# Mutations in a minibinder against bacterial single-stranded DNA-binding protein

Target, a bacterial single-stranded DNA-binding protein: MASRSWNKAELIGNLTRDPELRYTPSGAAVCTFSIATNRSYVTDGEKKEEVDFHRIVAWNKLGELCNQLLKKGNRVFVSGRIQTRSWEGQDGQQRQTTEIVIDDMILLTSRGIDAATEEARPANKTTSERSGADEVPARETPEPQEVVNEDDLPF

Starting design, an 84-residue helical minibinder: SSEAEEERIRHRLIRHMFRLYRDEMMEAAAEIREKYGLSERNYQRLRRRFLRYMLRLSLEEIVAAARNFYEVMRRLVEELLAEQ

Modelled complex:
């Protein structure tokens, strides 16, 4: 009889630092980063706030994408599986690291690190205004169906 | 524009949630339809009401609503029926 299990983790949180991208000896990309999730609750009439930190691992094309798009402070959604790996510390002790190996990532902020400084106005003018050759009265074909409608409902 | 990009992100996240929770949403919707004996007309009204509800949520609320889909639908269907 086959045993059954389910391993899924989904998080929304903020990056605590910039991602790190590395490559294995076989050439596979590995991107790691940490996200913080906050929670609040009330105990004995007193409000408490706690933060949990999660180690995120993204492989291959997704890893390269994460490294390219994400920066400290960005808010992200990630989805994947929980994985615990063992390793030996320099003191000879066996240690365990729990990571979330993701298969999906959605950046939820447009420009997290520059939002406060770039909001007022751009520091430099754009290039010259030689965009007068806008010969496309017919706008581009609409981008692939990005607008959600009733046909997208799974039910 | 920045507003247009935020709207694209919202739509992309909602579509992703529908994919990620597809089986759970199908099962829960079927259960709701049976429990409340929804006519086809009311079921389509519920579907439209749900979509409208999701499109007004913040990004974090979108994920929370998808994770708690049954309770969201139960509330929406009860509101729908109470209006009749």
């Amino acid at each position: 009889m086959a045993s059954r299990s389910w391993n899924k983790a989904e998080l929304i949180g903020n990056l605590t630092r910039d991602p790190e991208l590395r490559y294995t000896p076989s050439g596979a990309a590995v991107c790691t980063f940490s996200i913080a999730t906050n929670r609040s609750y009330v105990t004995d009439g007193e409000k408490k706030e706690e933060v949990d930190f999660h180690r995120i691992v993204a492989w291959n094309k997704l890893g390269e994408l994460c490294n390219q798009l994400l920066k400290k402070g960005n808010r992200v959604f990630v989805s994947g599986r929980i994985q615990t790996r063992s390793w030996e510390g320099q003191d000879g002790q066996q240690r365990q690291t729990t990571e979330i190996v993701i298969d999906d990532m959605i950046l939820l902020t447009s420009r997290g690190i520059d939002a406060a400084t770039e909001e007022a106005r751009p520091a430099n003018k754009t290039t010259s205004e030689r965009s007068g050759a806008d010969e496309v009265p017919a706008r581009e074909t609409p981008e692939p169906q990005e607008v959600v409608n009733e046909d997208d409902l799974p039910f | 524009s920045s507003e247009a990009e935020e709207e694209r992100i919202r739509h992309r996240l909602i579509r992703h949630m529908f994919r990620l929770y597809r089986d759970e949403m199908m099962e829960a919707a079927a259960e709701i339809r049976e429990k409340y004996g929804l006519s086809e007309r009311n079921y389509q009204r519920l579907r439209r009401r749900f979509l409208r509800y999701m499109l007004r949520l913040s990004l974090e609320e979108i994920v929370a609503a998808a994770r708690n889909f049954y309770e969201v639908m139960r509330r929406l269907v009860e509101e729908l029926l109470a209006e009749q």

The site has two parts. One is a sheet surface, where target I12, F77, I106 and the loop residue L108 lie alongside acidic E10 and D104. The other is the target's acidic C-terminal tail, which carries hydrophobic V148, L153, P154 and F155. In the starting design, binder helix 1 touches both parts, helix 3 meets the sheet, and helices 2 and 4 meet the tail.

All structures and binding outcomes here are computed predictions, not measurements.

## Round 1: R8N, I9A and R45E

For the R8N/I9A/R45E variant, predicted affinity improves over the starting design. Shortening binder I9 to alanine mostly removes its packing on target L108. Binder position 8 loses a marginal contact with target E146, and position 45 has no stable partner before or after.

Helix 3 also loses packing, so the contacts do not explain the gain, and no single mutation can be credited. All three are carried forward in the running best.

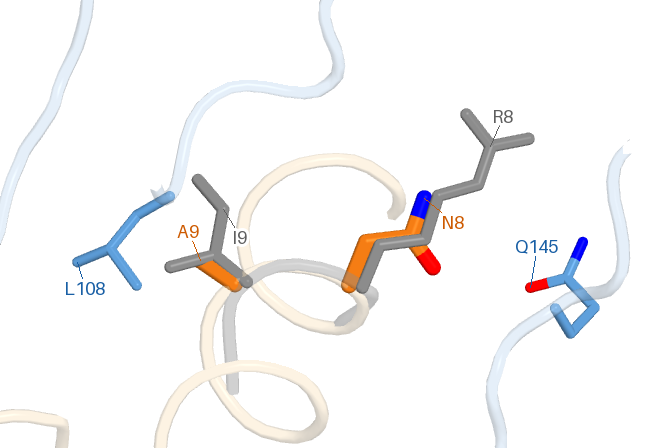
I9A and R8N near target L108 and Q145, with the old binder laid onto the new pose; old side chains are gray, new ones orange and target residues blue. The close-ups each come from a single predicted structure, whose polar contacts are dashed; a bond that most other predictions lack is treated as absent in the text.

## Round 2: H16Y

H16Y gives a predicted loss of affinity. Like the histidine it replaces in helix 1, the tyrosine lies against target F77, D104 and I106 and hydrogen-bonds to D104. Neighbouring binder R15, however, trades its salt bridge with target D152 for simple packing. In this pose, the larger ring may disturb its surroundings without gaining a partner. The mutation is not kept.

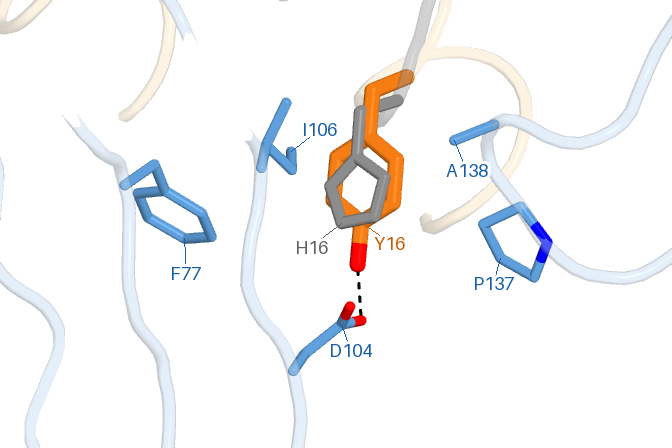
H16Y with target F77, D104, I106, P137 and A138.

## Round 3: A9I, Y21H and V63K

With A9I, Y21H and V63K on the binder, computed affinity decreases relative to the running best. Beforehand, binder A9 and Y21 only graze target L108 and E10, respectively, while binder V63 rests on target F77. The variant has no reliable pose, so its contacts are unknown. A charged lysine beside a hydrophobic patch is a plausible cost, but its effect is not isolated. All three mutations are dropped.

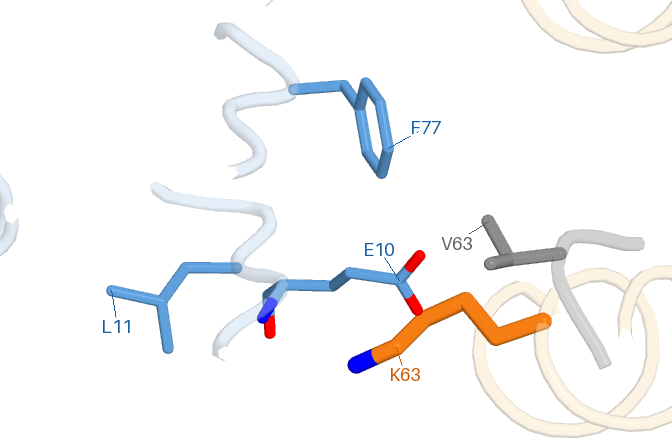
V63K with target E10, L11 and F77, the variant laid onto the earlier design's pose.

## Round 4: R47Y, L59Y and E60Q

Introduced together, R47Y, L59Y and E60Q are a large setback for predicted binding. In the running best, R47 of helix 2 forms a salt bridge with target E150, hydrogen-bonds to the backbone of E150 and F155, and lies against L153 and F155. Binder L59 touches target R75, and binder E60 brushes target I12.

The variant cannot be placed with confidence and is set aside. Tyrosine lacks arginine's charge and its spread of hydrogen-bond donors, making R47Y a likely but unproven cause.

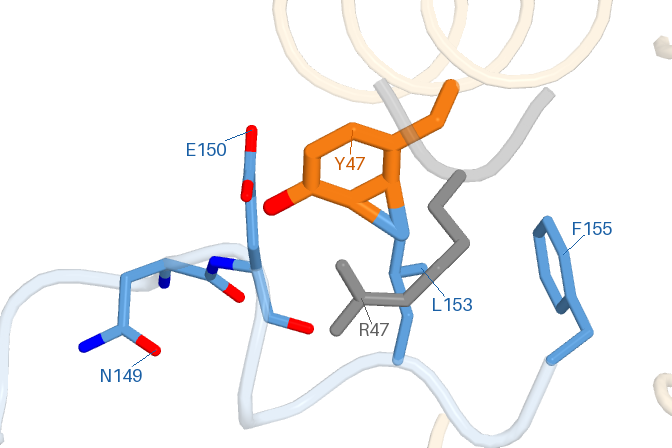
R47Y with target N149, E150, L153 and F155.

## Round 5: Y53K

For the Y53K variant, modelled affinity holds steady. Neither side chain at this helix 2 position makes lasting contact with the target. Elsewhere, binder R47 loses its salt bridge with target E150 and binder R67 its packing on target E10, at no evident cost. The running best keeps Y53.

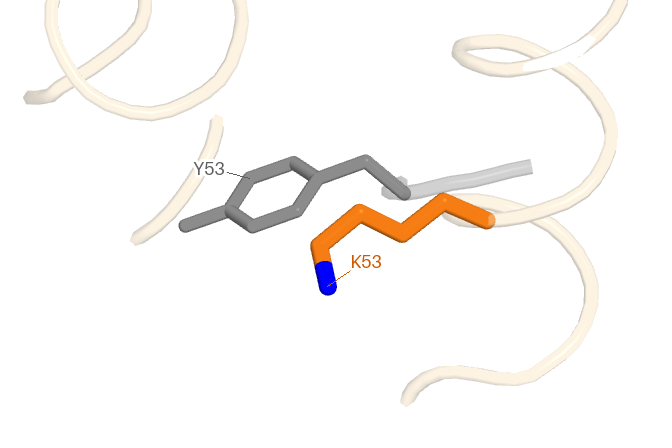
Y53K, with no target residue close enough to be drawn.

## Round 6: R15Q, L20N and Y21F

The R15Q/L20N/Y21F variant shows a predicted affinity loss. Binder R15 hydrogen-bonds to the backbone of target E146 and V147, lies against E146 and V148, and forms a salt bridge with D152. Glutamine retains only the V148 contact. Binder positions 20 and 21 are peripheral before and after, and binder H16 loses its packing on target F77.

Removing a positive charge from beside the acidic tail could explain the decline, although the other mutations may contribute. None is retained.

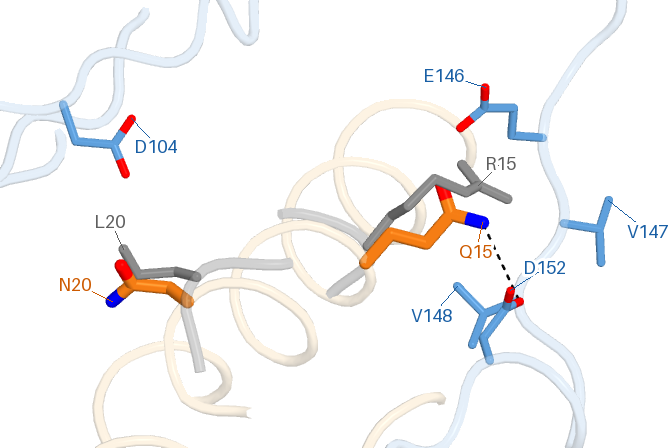
R15Q and L20N with target D104, E146, V147, V148 and D152.

## Round 7: L13Y

With L13Y on the binder, expected affinity falls below that of the running best. Binder L13 sits against hydrophobic target F77 and L108, whereas the variant yields no dependable pose. The space may be too tight for tyrosine's ring or too nonpolar for its hydroxyl. Leucine stays.

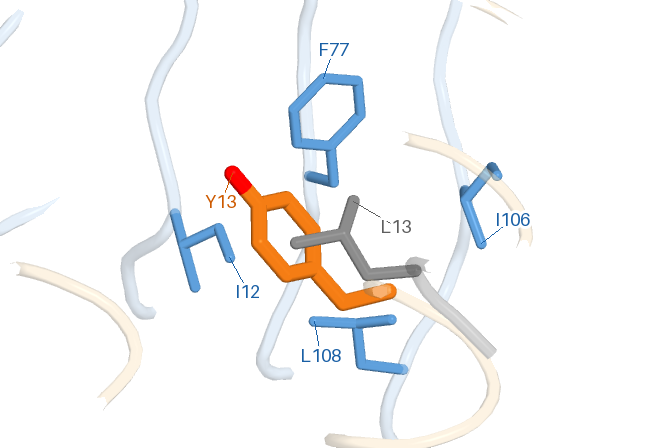
L13Y with target I12, F77, I106 and L108.

## Round 8: F18A

F18A is a neutral change for predicted binding. The helix 1 phenylalanine covers target D152, L153 and P154, while alanine only just reaches D152 and P154. Among other adjustments, binder M25 gains packing on target F155 and binder R12 a hydrogen bond to the target L108 backbone, while binder H16 loses its bond to target D104. The gains may offset the losses. F18 remains in the running best.

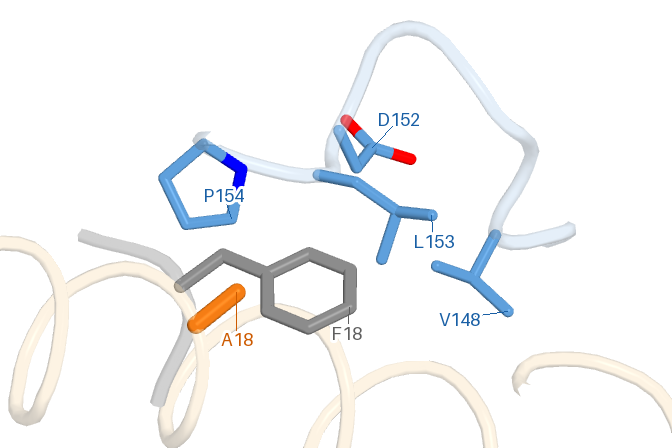
F18A with target V148, D152, L153 and P154.

## Round 9: R15K

For the R15K variant, computed affinity is about unchanged. Lysine keeps the hydrogen bond to the target V147 backbone and the packing on V148, and forms its salt bridge with target E146 in place of D152. Together with round 6, this suggests that a positive charge here matters more than which acidic residue it pairs with. R15K is not carried forward.

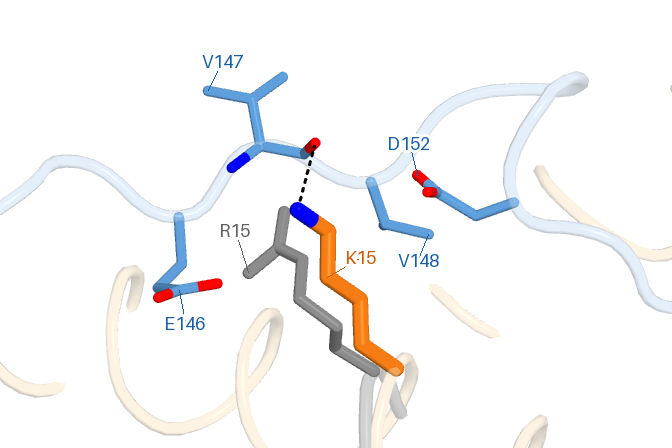
R15K with target E146, V147, V148 and D152.

## Round 10: L59Y

L59Y leaves predicted affinity on a par with the running best. The helix 3 side chain exchanges contact with target R75 for contact with target L108, apparently an even trade. Its tolerance here points to R47Y, E60Q or the combination as the source of the loss in round 4. The running best keeps L59.

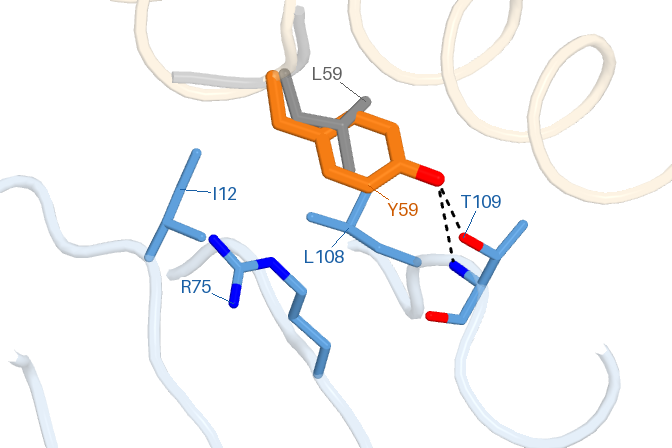
L59Y with target I12, R75, L108 and T109, the old binder laid onto the new pose.

## Round 11: R67Q

With R67Q on the binder, predicted affinity increases greatly relative to the running best. The helix 3 arginine lies against target E10 and forms a salt bridge with it, whereas glutamine merely grazes target I12. The pose shifts, and binder R12 gains a salt bridge with target D104 and packing on D104 and I106. Binder H16 loses its packing on target I106, as does binder V63 on target F77.

Since glutamine itself contributes little contact, the benefit is probably indirect: the old salt bridge may hold the binder in a less favorable position on the sheet. R67Q joins the running best.

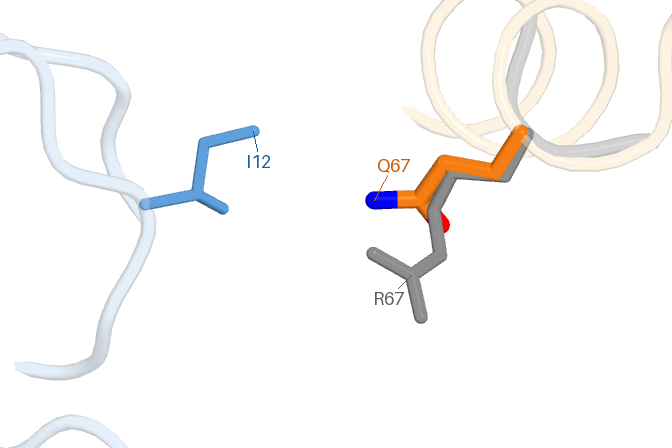
R67Q with target I12, the old binder laid onto the new pose.

## Round 12: H16Y

Introduced into this binder, H16Y is an improvement for modelled binding. In the shifted pose, histidine rests only on target F77 and hydrogen-bonds to target D104. Tyrosine keeps both interactions and extends its packing to target S79, D104 and I106, although binder R12 no longer packs against D104.

The same mutation lowers predicted affinity in round 2, where histidine already reaches target I106. The shift appears to leave room that the larger ring can fill. H16Y is carried forward.

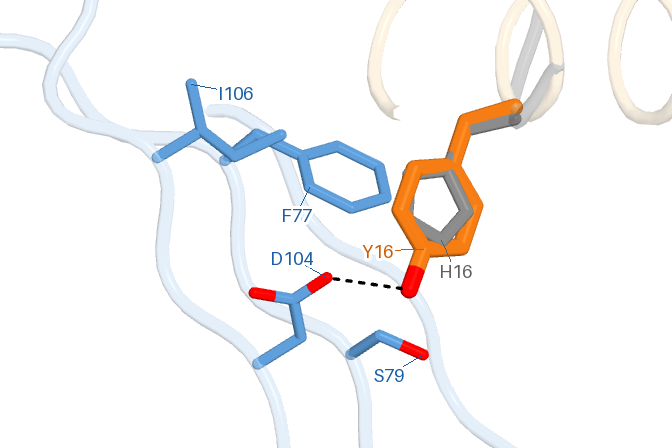
H16Y with target F77, S79, D104 and I106.

## Round 13: L13A, R15P and F69L

For the L13A/R15P/F69L variant, predicted affinity declines sharply. In the running best, binder L13 covers target F77, I106 and L108, binder R15 engages the tail, and binder F69 meets target F155. No trustworthy pose emerges for the variant. Alanine and leucine offer less hydrophobic surface than the residues they replace, while proline removes a charge and may distort helix 1. Any of these could contribute, and none is kept.

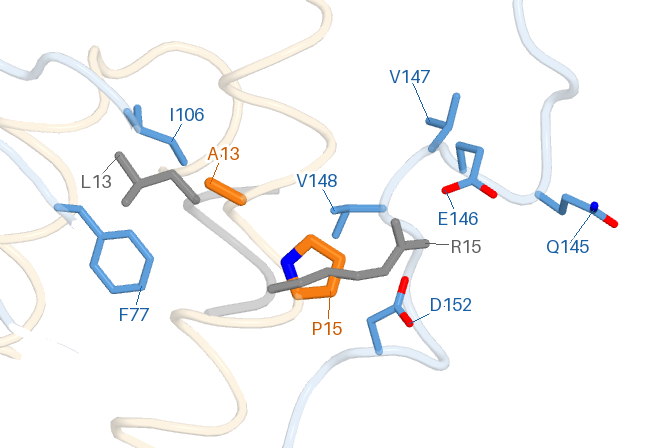
R15P and L13A with target F77, I106, Q145, E146, V147, V148 and D152, the variant laid onto the earlier design's pose.

## Round 14: H11R, Y16R and E60A

The H11R/Y16R/E60A variant gives a large loss of computed affinity. Binder position 11 moves its hydrogen bond from the backbone of target V148 to that of E146. Binder R16 forms salt bridges with target E10 and D104 but retains tyrosine's packing only on F77. Binder position 60 stays marginal.

Binder N8 and R12 gain contact with target E146, but binder L13 and I14 lose packing on target L108 and V148, respectively. The new charge pairs may be poor compensation for lost hydrophobic contact, though no mutation is isolated. The running best is unchanged.

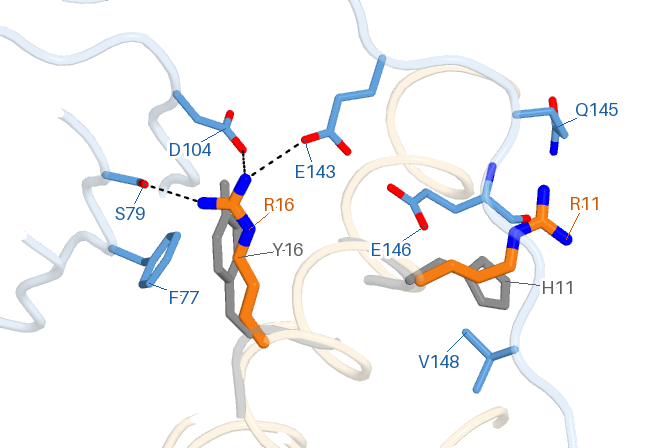
Y16R and H11R with target F77, S79, D104, E143, Q145, E146 and V148.

## Round 15: M26R

With M26R on the binder, expected affinity roughly matches the running best. The helix 1 methionine rests against target P154, while arginine hydrogen-bonds to that residue's backbone. A polar contact seems able to replace a nonpolar one here. M26 is retained.

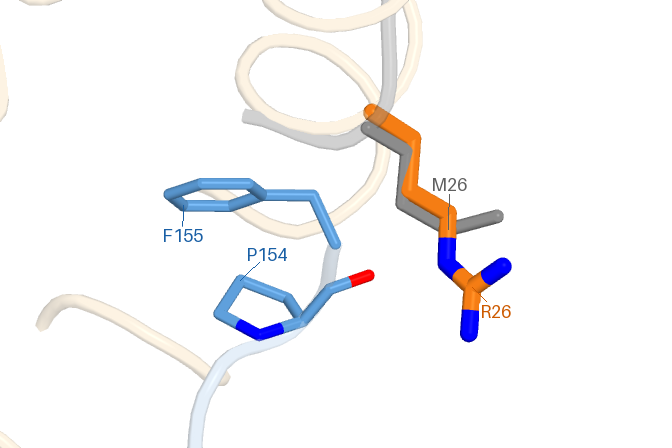
M26R with target P154 and F155.

## Round 16: H11Q

H11Q is predicted to be neutral for binding. Glutamine reproduces histidine's packing on target V147 and V148 and its hydrogen bond to the V148 backbone, which probably explains the tolerance. New contacts from binder N8 to target E143 and from binder E60 to target T109 bring no clear benefit. H11 stays.

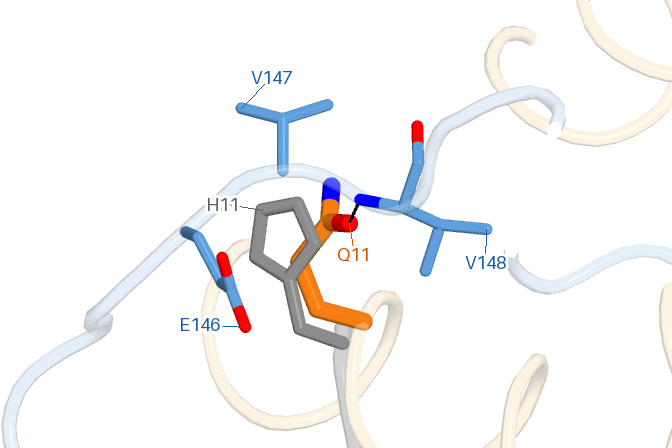
H11Q with target E146, V147 and V148.

## Round 17: F50Y

For the F50Y variant, modelled affinity holds steady. Either ring on helix 2 lies against target L153 and F155, so the added hydroxyl appears to be accommodated. Binder Y43 gains packing on target F155 without evident advantage. The mutation is not adopted.

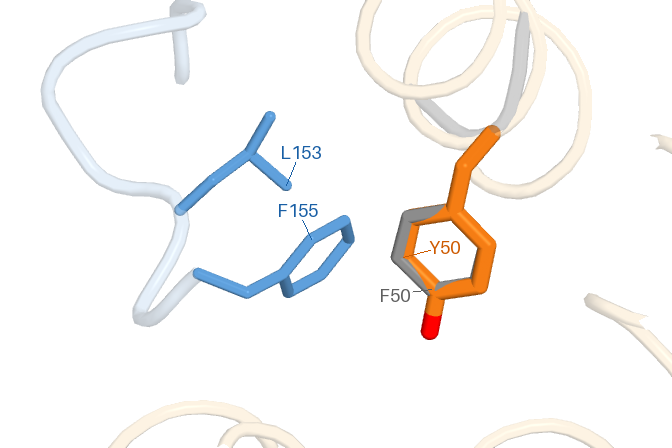
F50Y with target L153 and F155, the old binder laid onto the new pose.

## Final design: R8N, I9A, H16Y, R45E and R67Q

The overall best is the round 12 design, whose predicted binding is far stronger than that of the start.

Final sequence: SSEAEEENARHRLIRYMFRLYRDEMMEAAAEIREKYGLSERNYQELRRRFLRYMLRLSLEEIVAAAQNFYEVMRRLVEELLAEQ

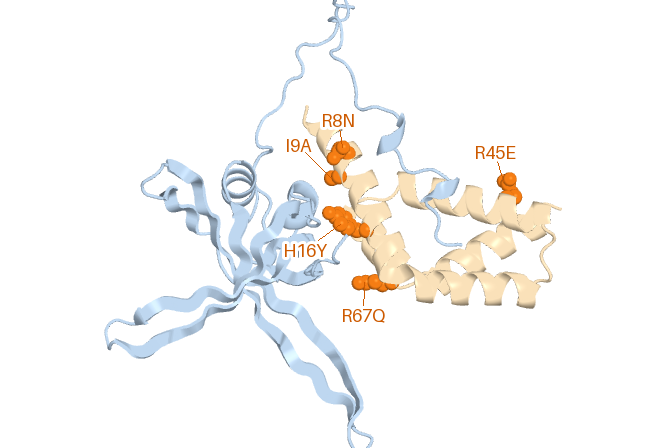
The whole final complex, with the target pale blue, the binder pale orange and the side chains that differ from the start as orange spheres.

## What this target wants from a binder

On the sheet, the predictions favor hydrophobic cover for target F77, I106 and L108, with polar partners for D104. Binder L13 and M17 supply packing, R12 a salt bridge, and Y16 both a ring and a hydrogen bond. Glutamine is strongly favored over arginine at binder position 67, and tyrosine outperforms histidine at position 16 only after that change.

Along the tail, the predictions favor a hydrogen-bond donor at binder position 11 (histidine or glutamine) and a positive charge at position 15 (arginine or lysine). Binder Y43 and R47 bond to the tail's backbone, while binder A29, F50, F69 and M73 surround target F155. Of this last group, only F50 is varied alone, and it accepts tyrosine. Binder positions 18, 26, 53 and 59 also tolerate the single mutations tried.

The predictions disfavor tyrosine at binder position 13. Less certainly, because the evidence comes from combined mutations, they argue against glutamine or proline at 15, arginine at 16, tyrosine at 47 and lysine at 63. They also give no reason to pursue every possible salt bridge on this acidic site, since a charge pair appears to help only when it suits the pose and the packing around it.